User: A phenylalanine on a target helix, within reach of several binder side chains, marks this site. The target is a twin-arginine translocation signal domain-containing protein from Caballeronia, possibly a single domain of it, and the binder is a 70-residue minibinder.

Target: MRHARREFLAGASLAAAGAWALPPASMPGDVDSDHDRSRLTVVVDESLADSRAFALRARMQGARIVPSRNEIGMLWFERLLPAASRGDALAGLTSHADAFLLTRFALASGMRVTRRPLGAHALVAWRIERDA

Starting binder: MKLTKADKEYIREVKRKIKRFIRKVDSGEDKNDSPSIKELYDEFKAGKFDLSKFYKGSPIKITNVLDDDD

Co-folded model of the target and the binder:
């Protein structure tokens, strides 16, 4: 049980997104060579309360948190692509527009993307990781 | 085409973010020359892709993403 708090009504979908999108950061199965390095970088949209809650849960599990600051394209090239190149998985709970752009950036970089829309039109939980 | 207000807002936000990305690449401020980024840039400049694959499963057909009149 790695959740820091009980599920909320909105958090029921958020908790499921967290379990789905956030791998256990200390799980040894996927970090056989770099166990002591955090292997998860999480994007937060600080304008969205659910995104902040998702990021807080991820931080309690050891993830590195980066804010989007409404410049998702610059964030990808300056922070996210370098983190993924070091072996990090990427995750977030963001707007549909941000998730679209991140998905296209990740696919163009040959990475695997999984997405789960949460709530009507407001949020998408997503995970980006290297295929190999 | 019968787009809801939420659909129109989604399309508007995507177009705005794509224009911002294109402007950043054009300015040279982003020095990343990855072939994958160039491929995506060309796709965005062409402006013809199906946004429905990334939005709630409802079909939203967009032919000109860079066209601000939509």
């Amino acid at each position: 049980m790695r959740h820091a708090r009980r599920e909320f009504l909105a958090g029921a979908s958020l908790a499921a997104a967290g379990a789905w999108a956030l791998p256990p950061a200390s799980m040894p199965g996927d970090v056989d060579s770099d166990h002591d390095r955090s292997r998860l970088t999480v994007v937060v949209d600080e304008s969205l309360a659910d995104s902040r809650a998702f990021a807080l849960r991820a931080r309690m599990q050891g993830a590195r948190i980066v804010p989007s600051r409404n410049e998702i394209g610059m964030l990808w090239f300056e922070r996210l692509l370098p983190a993924a190149s070091r072996g990090d998985a990427l995750a977030g709970l963001t707007s549909h527009a941000d998730a679209f752009l991140l998905t296209r950036f990740a696919l163009a970089s040959g990475m695997r993307v999984t997405r789960r829309p949460l709530g009507a039109h407001a949020l998408v939980a997503w995970r980006i990781e290297r295929d190999a | 085409m019968k787009l809801t207000k939420a659909d129109k807002e989604y399309i508007r936000e995507v177009k705005r973010k794509i224009k911002r990305f294109i402007r950043k690449v054009d300015s040279g401020e982003d020095k990343n020359d990855s072939p994958s980024i160039k491929e995506l840039y060309d796709e965005f400049k062409a402006g013809k892709f199906d946004l429905s694959k990334f939005y709630k499963g409802s079909p939203i057909k967009i032919t000109n993403v860079l066209d601000d009149d939509d």

How do they fit together?

Expert: That phenylalanine, target F100, meets binder V14, F49, L51 and F54. The binder's first helix runs past target H96, A97, L101 and F77, while its second covers R104, F105 and A108. All structures and binding effects here are computed estimates that experiments would have to confirm.

User: How would changing the binder from D to I at position 30 alter the interaction?

Expert: It is predicted to strengthen it greatly. Binder D30, in a loop, has no lasting contact, whereas I30 rests against target G73, M74 and F77. A branched hydrocarbon probably suits this greasy patch, where a carboxylate would be costly to bury. This mutant becomes the best design so far.

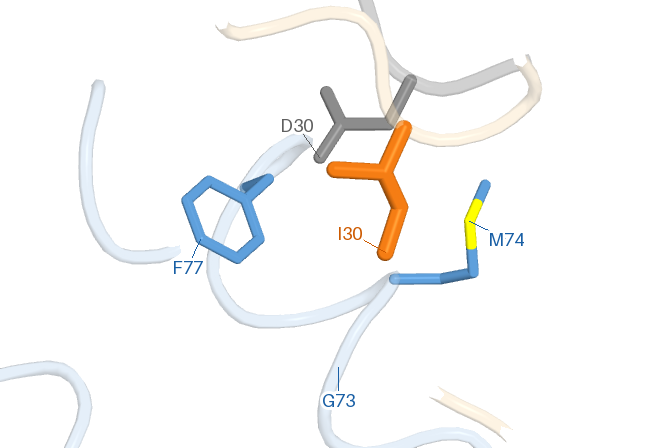
D to I at position 30, with the old side chain gray, the new one orange, and target G73, M74 and F77 blue. In every panel, a dashed line is a polar contact in that particular model; only those that persist from model to model count as bonds in the text.

User: Would swapping the best design so far for its mutant with Y to F at position 10 and R to E at position 20 improve binding?

Expert: No, the prediction is a setback, so neither change stays. In the first helix, F10 keeps the tyrosine's contacts with target H96 and A97, but E20 loses the arginine's hydrogen bond to the target's N70 backbone. That loss is a plausible cause, though the missing tyrosine hydroxyl could also matter.

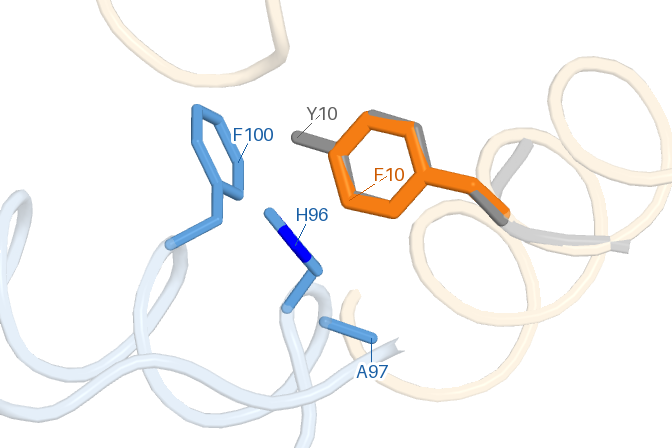
Y to F at position 10, beside target H96, A97 and F100.

User: Tag the mutant with Y to L at position 10 and K to D at position 17 as better, worse or tie.

Expert: Worse, by a large predicted margin, and it is dropped. Binder Y10 lies against target H96 and A97, while binder K17 hydrogen-bonds to N70, touches A97 and L101, and forms a salt bridge with D98. The mutant cannot be placed reliably, so repulsion between its D17 and target D98 is only an inference.

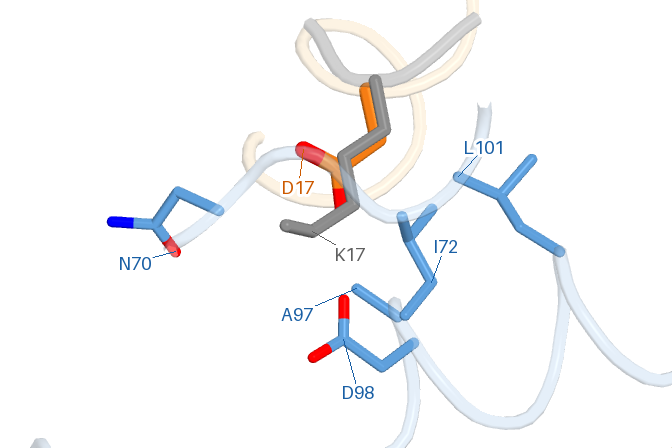
K to D at position 17, with target N70, I72, A97, D98 and L101.

User: Is S to R at position 36 with F to D at position 49 an improvement over the best design so far?

Expert: No, it is predicted to be on par, and is not kept. In the second helix, R36 retains contact with target A108 and adds S109. Loop position 49 trades contact with target F100 for a salt bridge to R104. Gains and losses may cancel, or each may be small.

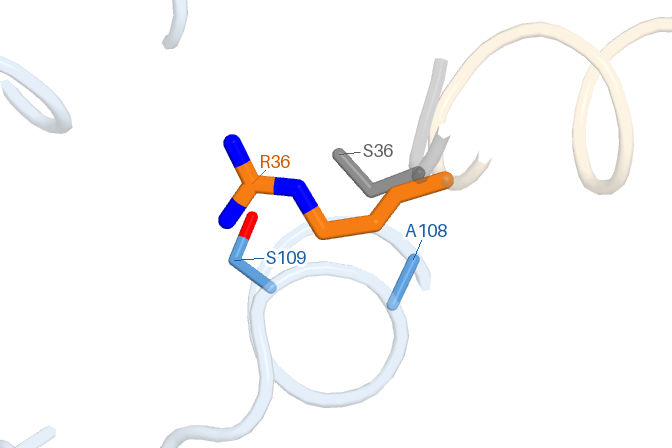
S to R at position 36, near target A108 and S109.

User: What would you expect from V to I at position 14, F to V at position 49, F to N at position 54 and Y to F at position 55?

Expert: I would expect weaker binding, so these are set aside. Binder F54, in a loop, touches target F100, T103, R104 and R115 and makes a backbone hydrogen bond to R115; N54 keeps only F100. Binder position 55 also lets go of target H96, while I14 and V49 preserve the earlier contacts. The losses at 54 and 55 look responsible, but neither is isolated.

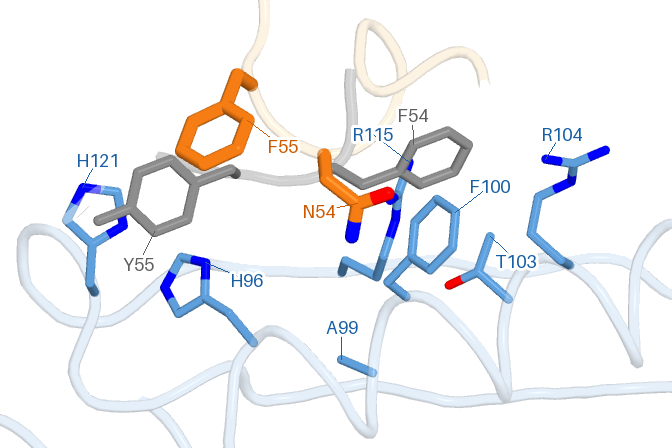
F to N at position 54 and Y to F at position 55, with target H96, A99, F100, T103, R104, R115 and H121.

User: How would Y to Q at position 10 and E to F at position 43 change the interaction?

Expert: They would weaken it, by the prediction, and are left out. Q10 holds target H96 but loses A97, and F43 merely leans on target R104 where the glutamate forms a salt bridge. Contacts also shift at binder L40, F44 and F54. Losing the ring at 10, the charge pair at 43, or both could explain it.

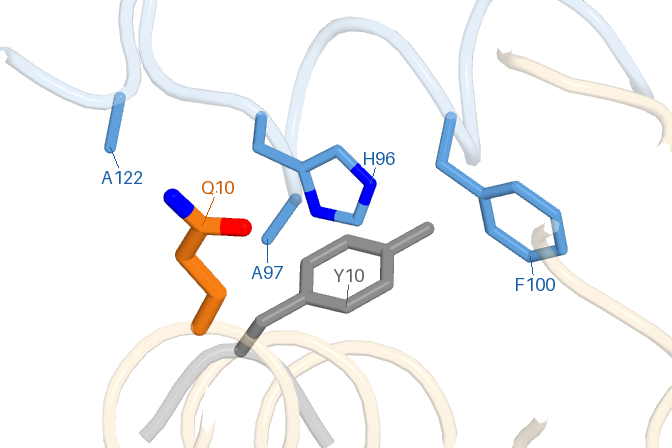
Y to Q at position 10, with target H96, A97, F100 and A122.

User: Would switching to V to Y at position 14, E to W at position 29, E to Q at position 43 and F to I at position 54 improve our binder?

Expert: No, a large setback is predicted, and the mutant is discarded. It has no dependable bound arrangement, so its contacts are unknown. Tyrosine might crowd target A97 and F100 where valine fits, glutamine cannot keep the salt bridge to target R104, and isoleucine lacks the reach of binder F54. The original E29 only grazes target M74.

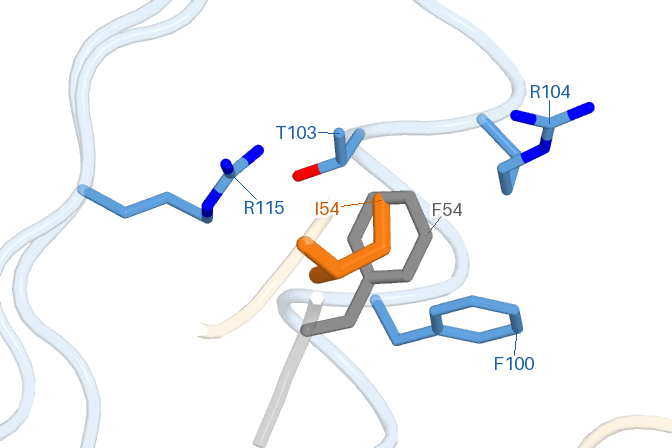
F to I at position 54, with target F100, T103, R104 and R115.

User: Better, worse or tie: K to R at position 24 with D to L at position 33?

Expert: Better, in the prediction, and both changes carry forward. R24, in the first helix, keeps the lysine's salt bridge to target E71 and its contact with M74. Loop position 33 makes no steady contact either way. Elsewhere, binder K17, R20 and I37 gain packing against target D98, E71 and F105, respectively. The fit may be snugger, but the contacts don't reveal which change helps.

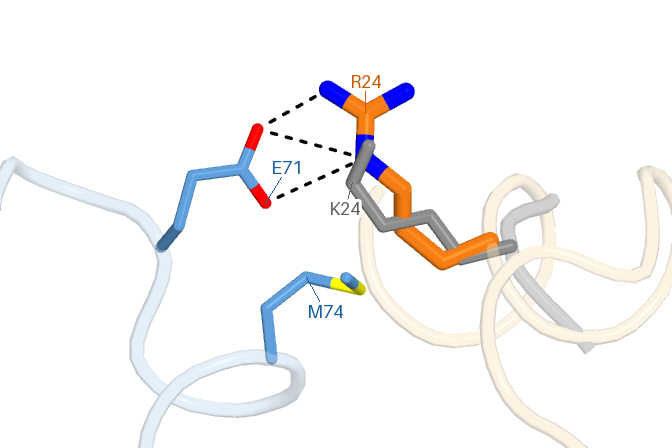
K to R at position 24, beside target E71 and M74.

User: Is the mutant with R to K at position 16, R to Y at position 24, F to V at position 49 and K to F at position 56 an improvement on that?

Expert: Yes, a predicted improvement, making it the best design so far. In the loop, K56 touches only target H96, whereas F56 also reaches R115, R116, P117 and V124. Y24 hydrogen-bonds to target E71 and stays against M74. Position 16 loses a faint touch on target N70, and V49 only brushes F100 and R104. Burying the new ring at 56 is an attractive explanation, though the changes come together.

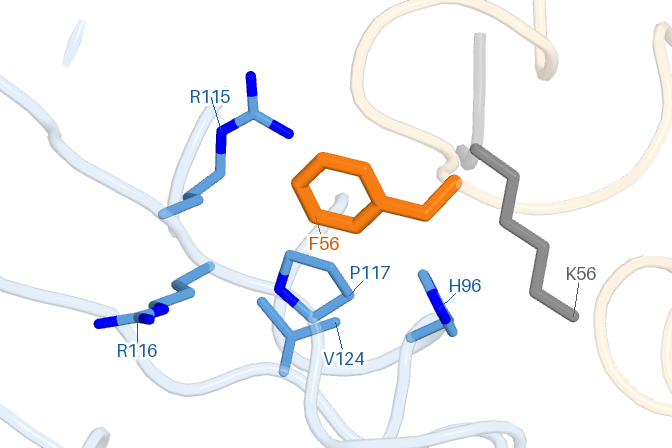
K to F at position 56, with target H96, R115, R116, P117 and V124.

User: What do you expect K to R at position 17 to do to binding strength, if anything?

Expert: Probably nothing, going by the prediction, so K17 stays. Arginine preserves the salt bridge to target D98 and the packing around A97 and L101, gaining I72 while losing the hydrogen bond to N70. Either long, positive side chain seems to serve.

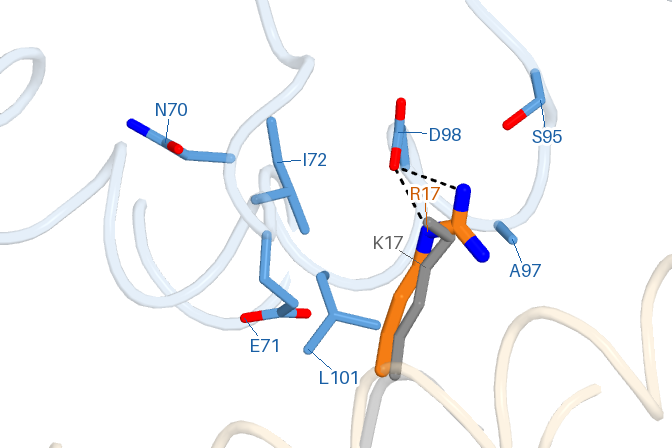
K to R at position 17, with target N70, I72, A97, D98 and L101.

User: How would E to P at position 13, E to K at position 43, K to L at position 53 and F to L at position 54 affect the interaction?

Expert: They are computed to weaken it, and none is retained. L53 takes over much of binder F54's role, including the backbone hydrogen bond to target R115, while L54 touches only F100. K43 forfeits the salt bridge to target R104, and proline may strain the first helix. The rearranged loop apparently cannot offset the combined costs.

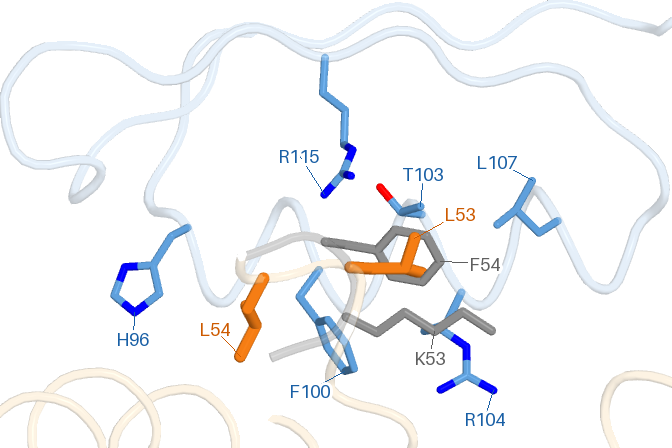
F to L at position 54 and K to L at position 53, with target H96, F100, T103, R104, L107 and R115.

User: Would swapping in F to W at position 21 improve the best design so far?

Expert: No, it is modelled as a lateral move, and F21 remains. Both rings reach from the first helix to target F77 and F105. Tryptophan adds G73, while binder K17 loses some packing on target D98. There seems to be room for a larger ring, but no net reward.

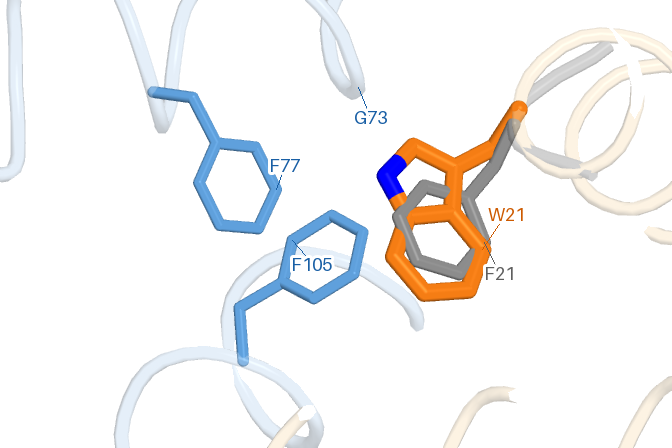
F to W at position 21, with target G73, F77 and F105.

User: Tag F to D at position 54 as better, worse or tie.

Expert: Worse, as predicted here, so F54 stays. Aspartate forms a salt bridge with target R115 but gives up the backbone hydrogen bond and the ring's contacts with F100, T103, R104 and L107. This lone change suggests that a charge pair cannot replace such broad packing.

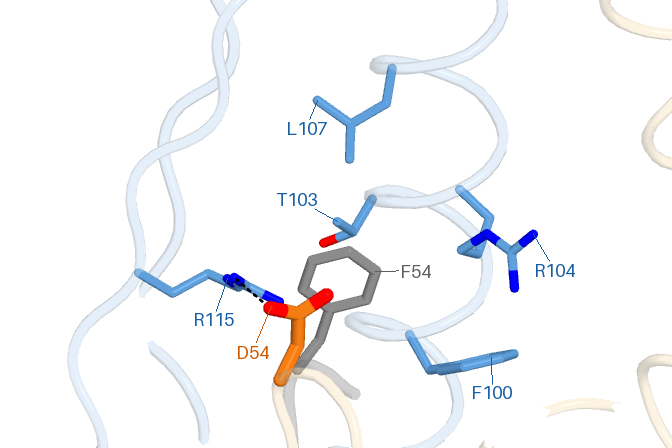
F to D at position 54, with target F100, T103, R104, L107 and R115.

User: Is Y to R at position 24 an improvement over the best design so far?

Expert: No, its predicted binding is on par, so Y24 is kept. Arginine replaces the hydrogen bond to target E71 with a salt bridge and still lies against M74. The tie suggests that the earlier gain accompanying Y24 comes from the other changes in that mutant.

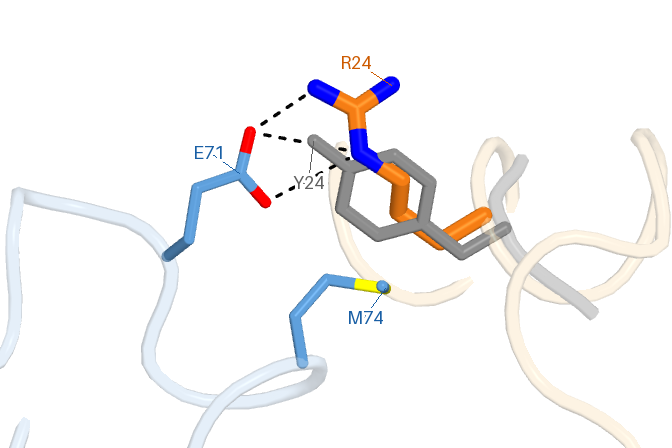
Y to R at position 24, beside target E71 and M74.

User: What would you expect F to P at position 54 to do to binding?

Expert: Probably weaken it, according to the prediction, so it is not adopted. Proline still meets target F100, T103 and R115, but loses R104, L107 and the backbone hydrogen bond. Its small ring and constrained backbone, which has no amide hydrogen, could both contribute.

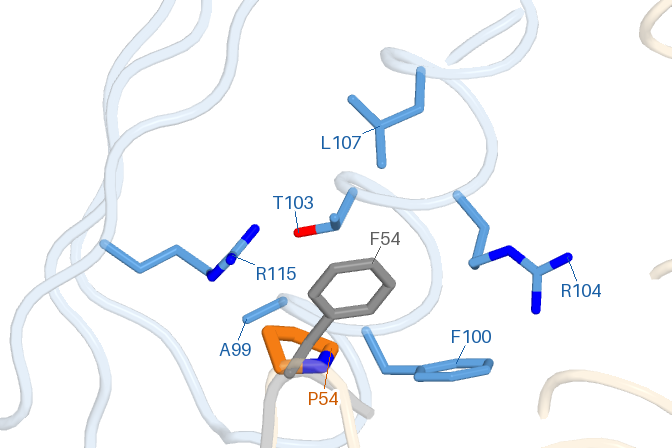
F to P at position 54, with target A99, F100, T103, R104, L107 and R115.

User: How would V to I at position 14, by itself, change the interaction?

Expert: It likely wouldn't change it; the prediction is level, and V14 stays. Isoleucine keeps target A97 and F100 and extends to L101, with small contact shifts elsewhere. The extra carbon appears tolerated, which points to the loop changes as the trouble in the earlier mutant containing I14.

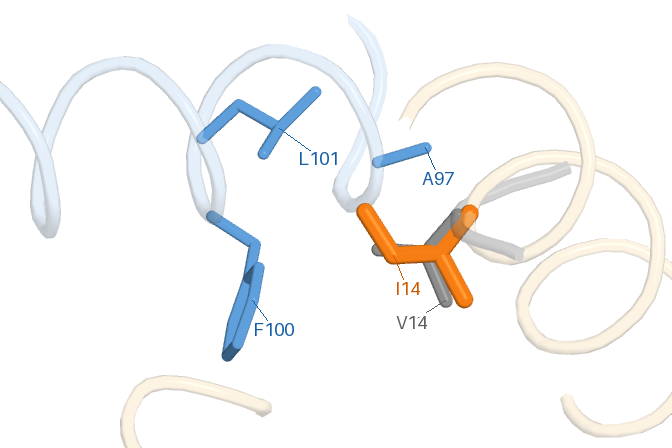
V to I at position 14, with target A97, F100 and L101.

User: Would the mutant with L to Y at position 40 give us a better binder?

Expert: No, it is a predicted setback, and L40 remains. From the second helix, leucine sits against target R104 and F105. Tyrosine keeps R104 but exchanges F105 for A108, perhaps because its long, rigid ring cannot settle into the space leucine fills.

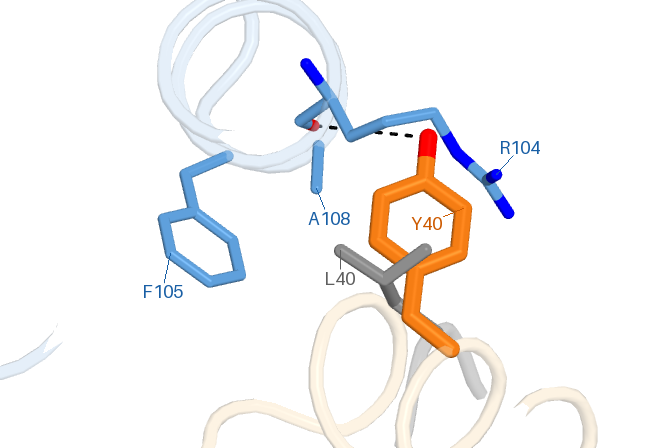
L to Y at position 40, with target R104, F105 and A108.

User: Better, worse or tie for D to A at position 42, E to F at position 43, F to L at position 54 and F to K at position 56?

Expert: Far worse in predicted binding, so it is rejected. None of the new residues holds a steady contact. The salt bridge to target R104 disappears, along with the aromatic packing around target F100, R115 and P117. Binder D42 has no steady contact to lose, so the other changes are likelier causes, though their shares cannot be separated.

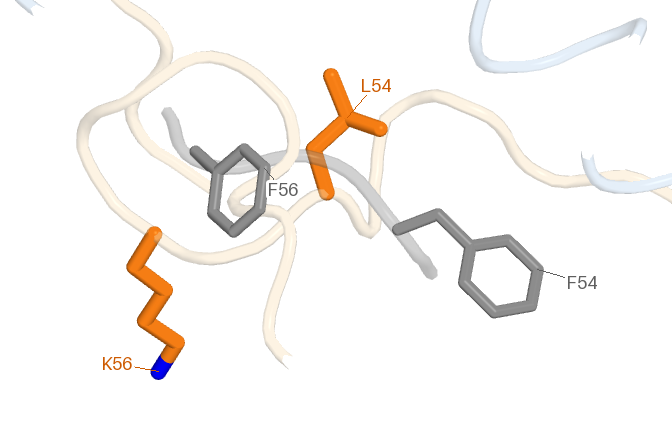
F to L at position 54 and F to K at position 56, with the old binder overlaid on the new pose and no target residue near enough to draw.

User: Which design comes out best overall?

Expert: The one combining D to I at position 30, D to L at position 33, R to K at position 16, K to Y at position 24, F to V at position 49 and K to F at position 56. It is predicted to bind far better than the start, with a confidently modelled interface.

Its sequence: MKLTKADKEYIREVKKKIKRFIRYVDSGEIKNLSPSIKELYDEFKAGKVDLSKFYFGSPIKITNVLDDDD

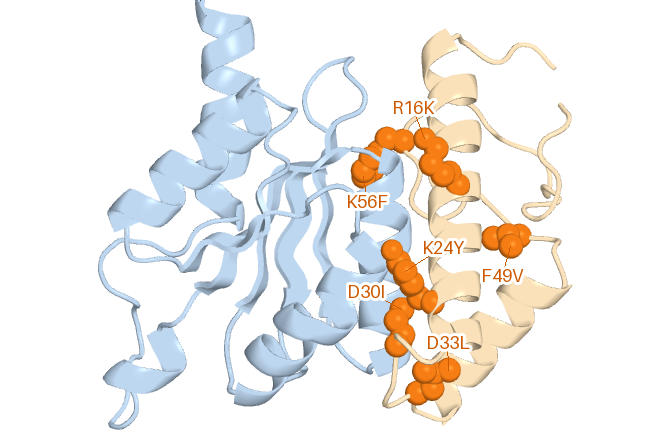
The whole final complex, with the target pale blue, the binder pale orange and side chains that differ from the start as orange spheres.

User: What does this target want from a binder?

Expert: The predictions favor hydrophobic cover over target M74, F77 and F105, supplied by binder I30, I37, L40 and either F or W at 21. Isoleucine at 30 is the clearest individual gain. Around target F100, they favor V or I at binder position 14 and phenylalanine at 54, alongside F44 and L51. Binder F56 extends that cover toward target P117 and V124, though its benefit is never isolated.

The favored polar partners are K or R at binder position 17 for target D98, and Y or R at 24 for target E71. Binder Y10 against target H96, R20 at target N70 and E43 opposite target R104 also look worth keeping, on evidence from combined changes only.

The predictions disfavor aspartate at 30, tyrosine at 40 and smaller, nonaromatic residues at 54, even one that gains a salt bridge. Less certainly, they also argue against acidic side chains at 17 and 20.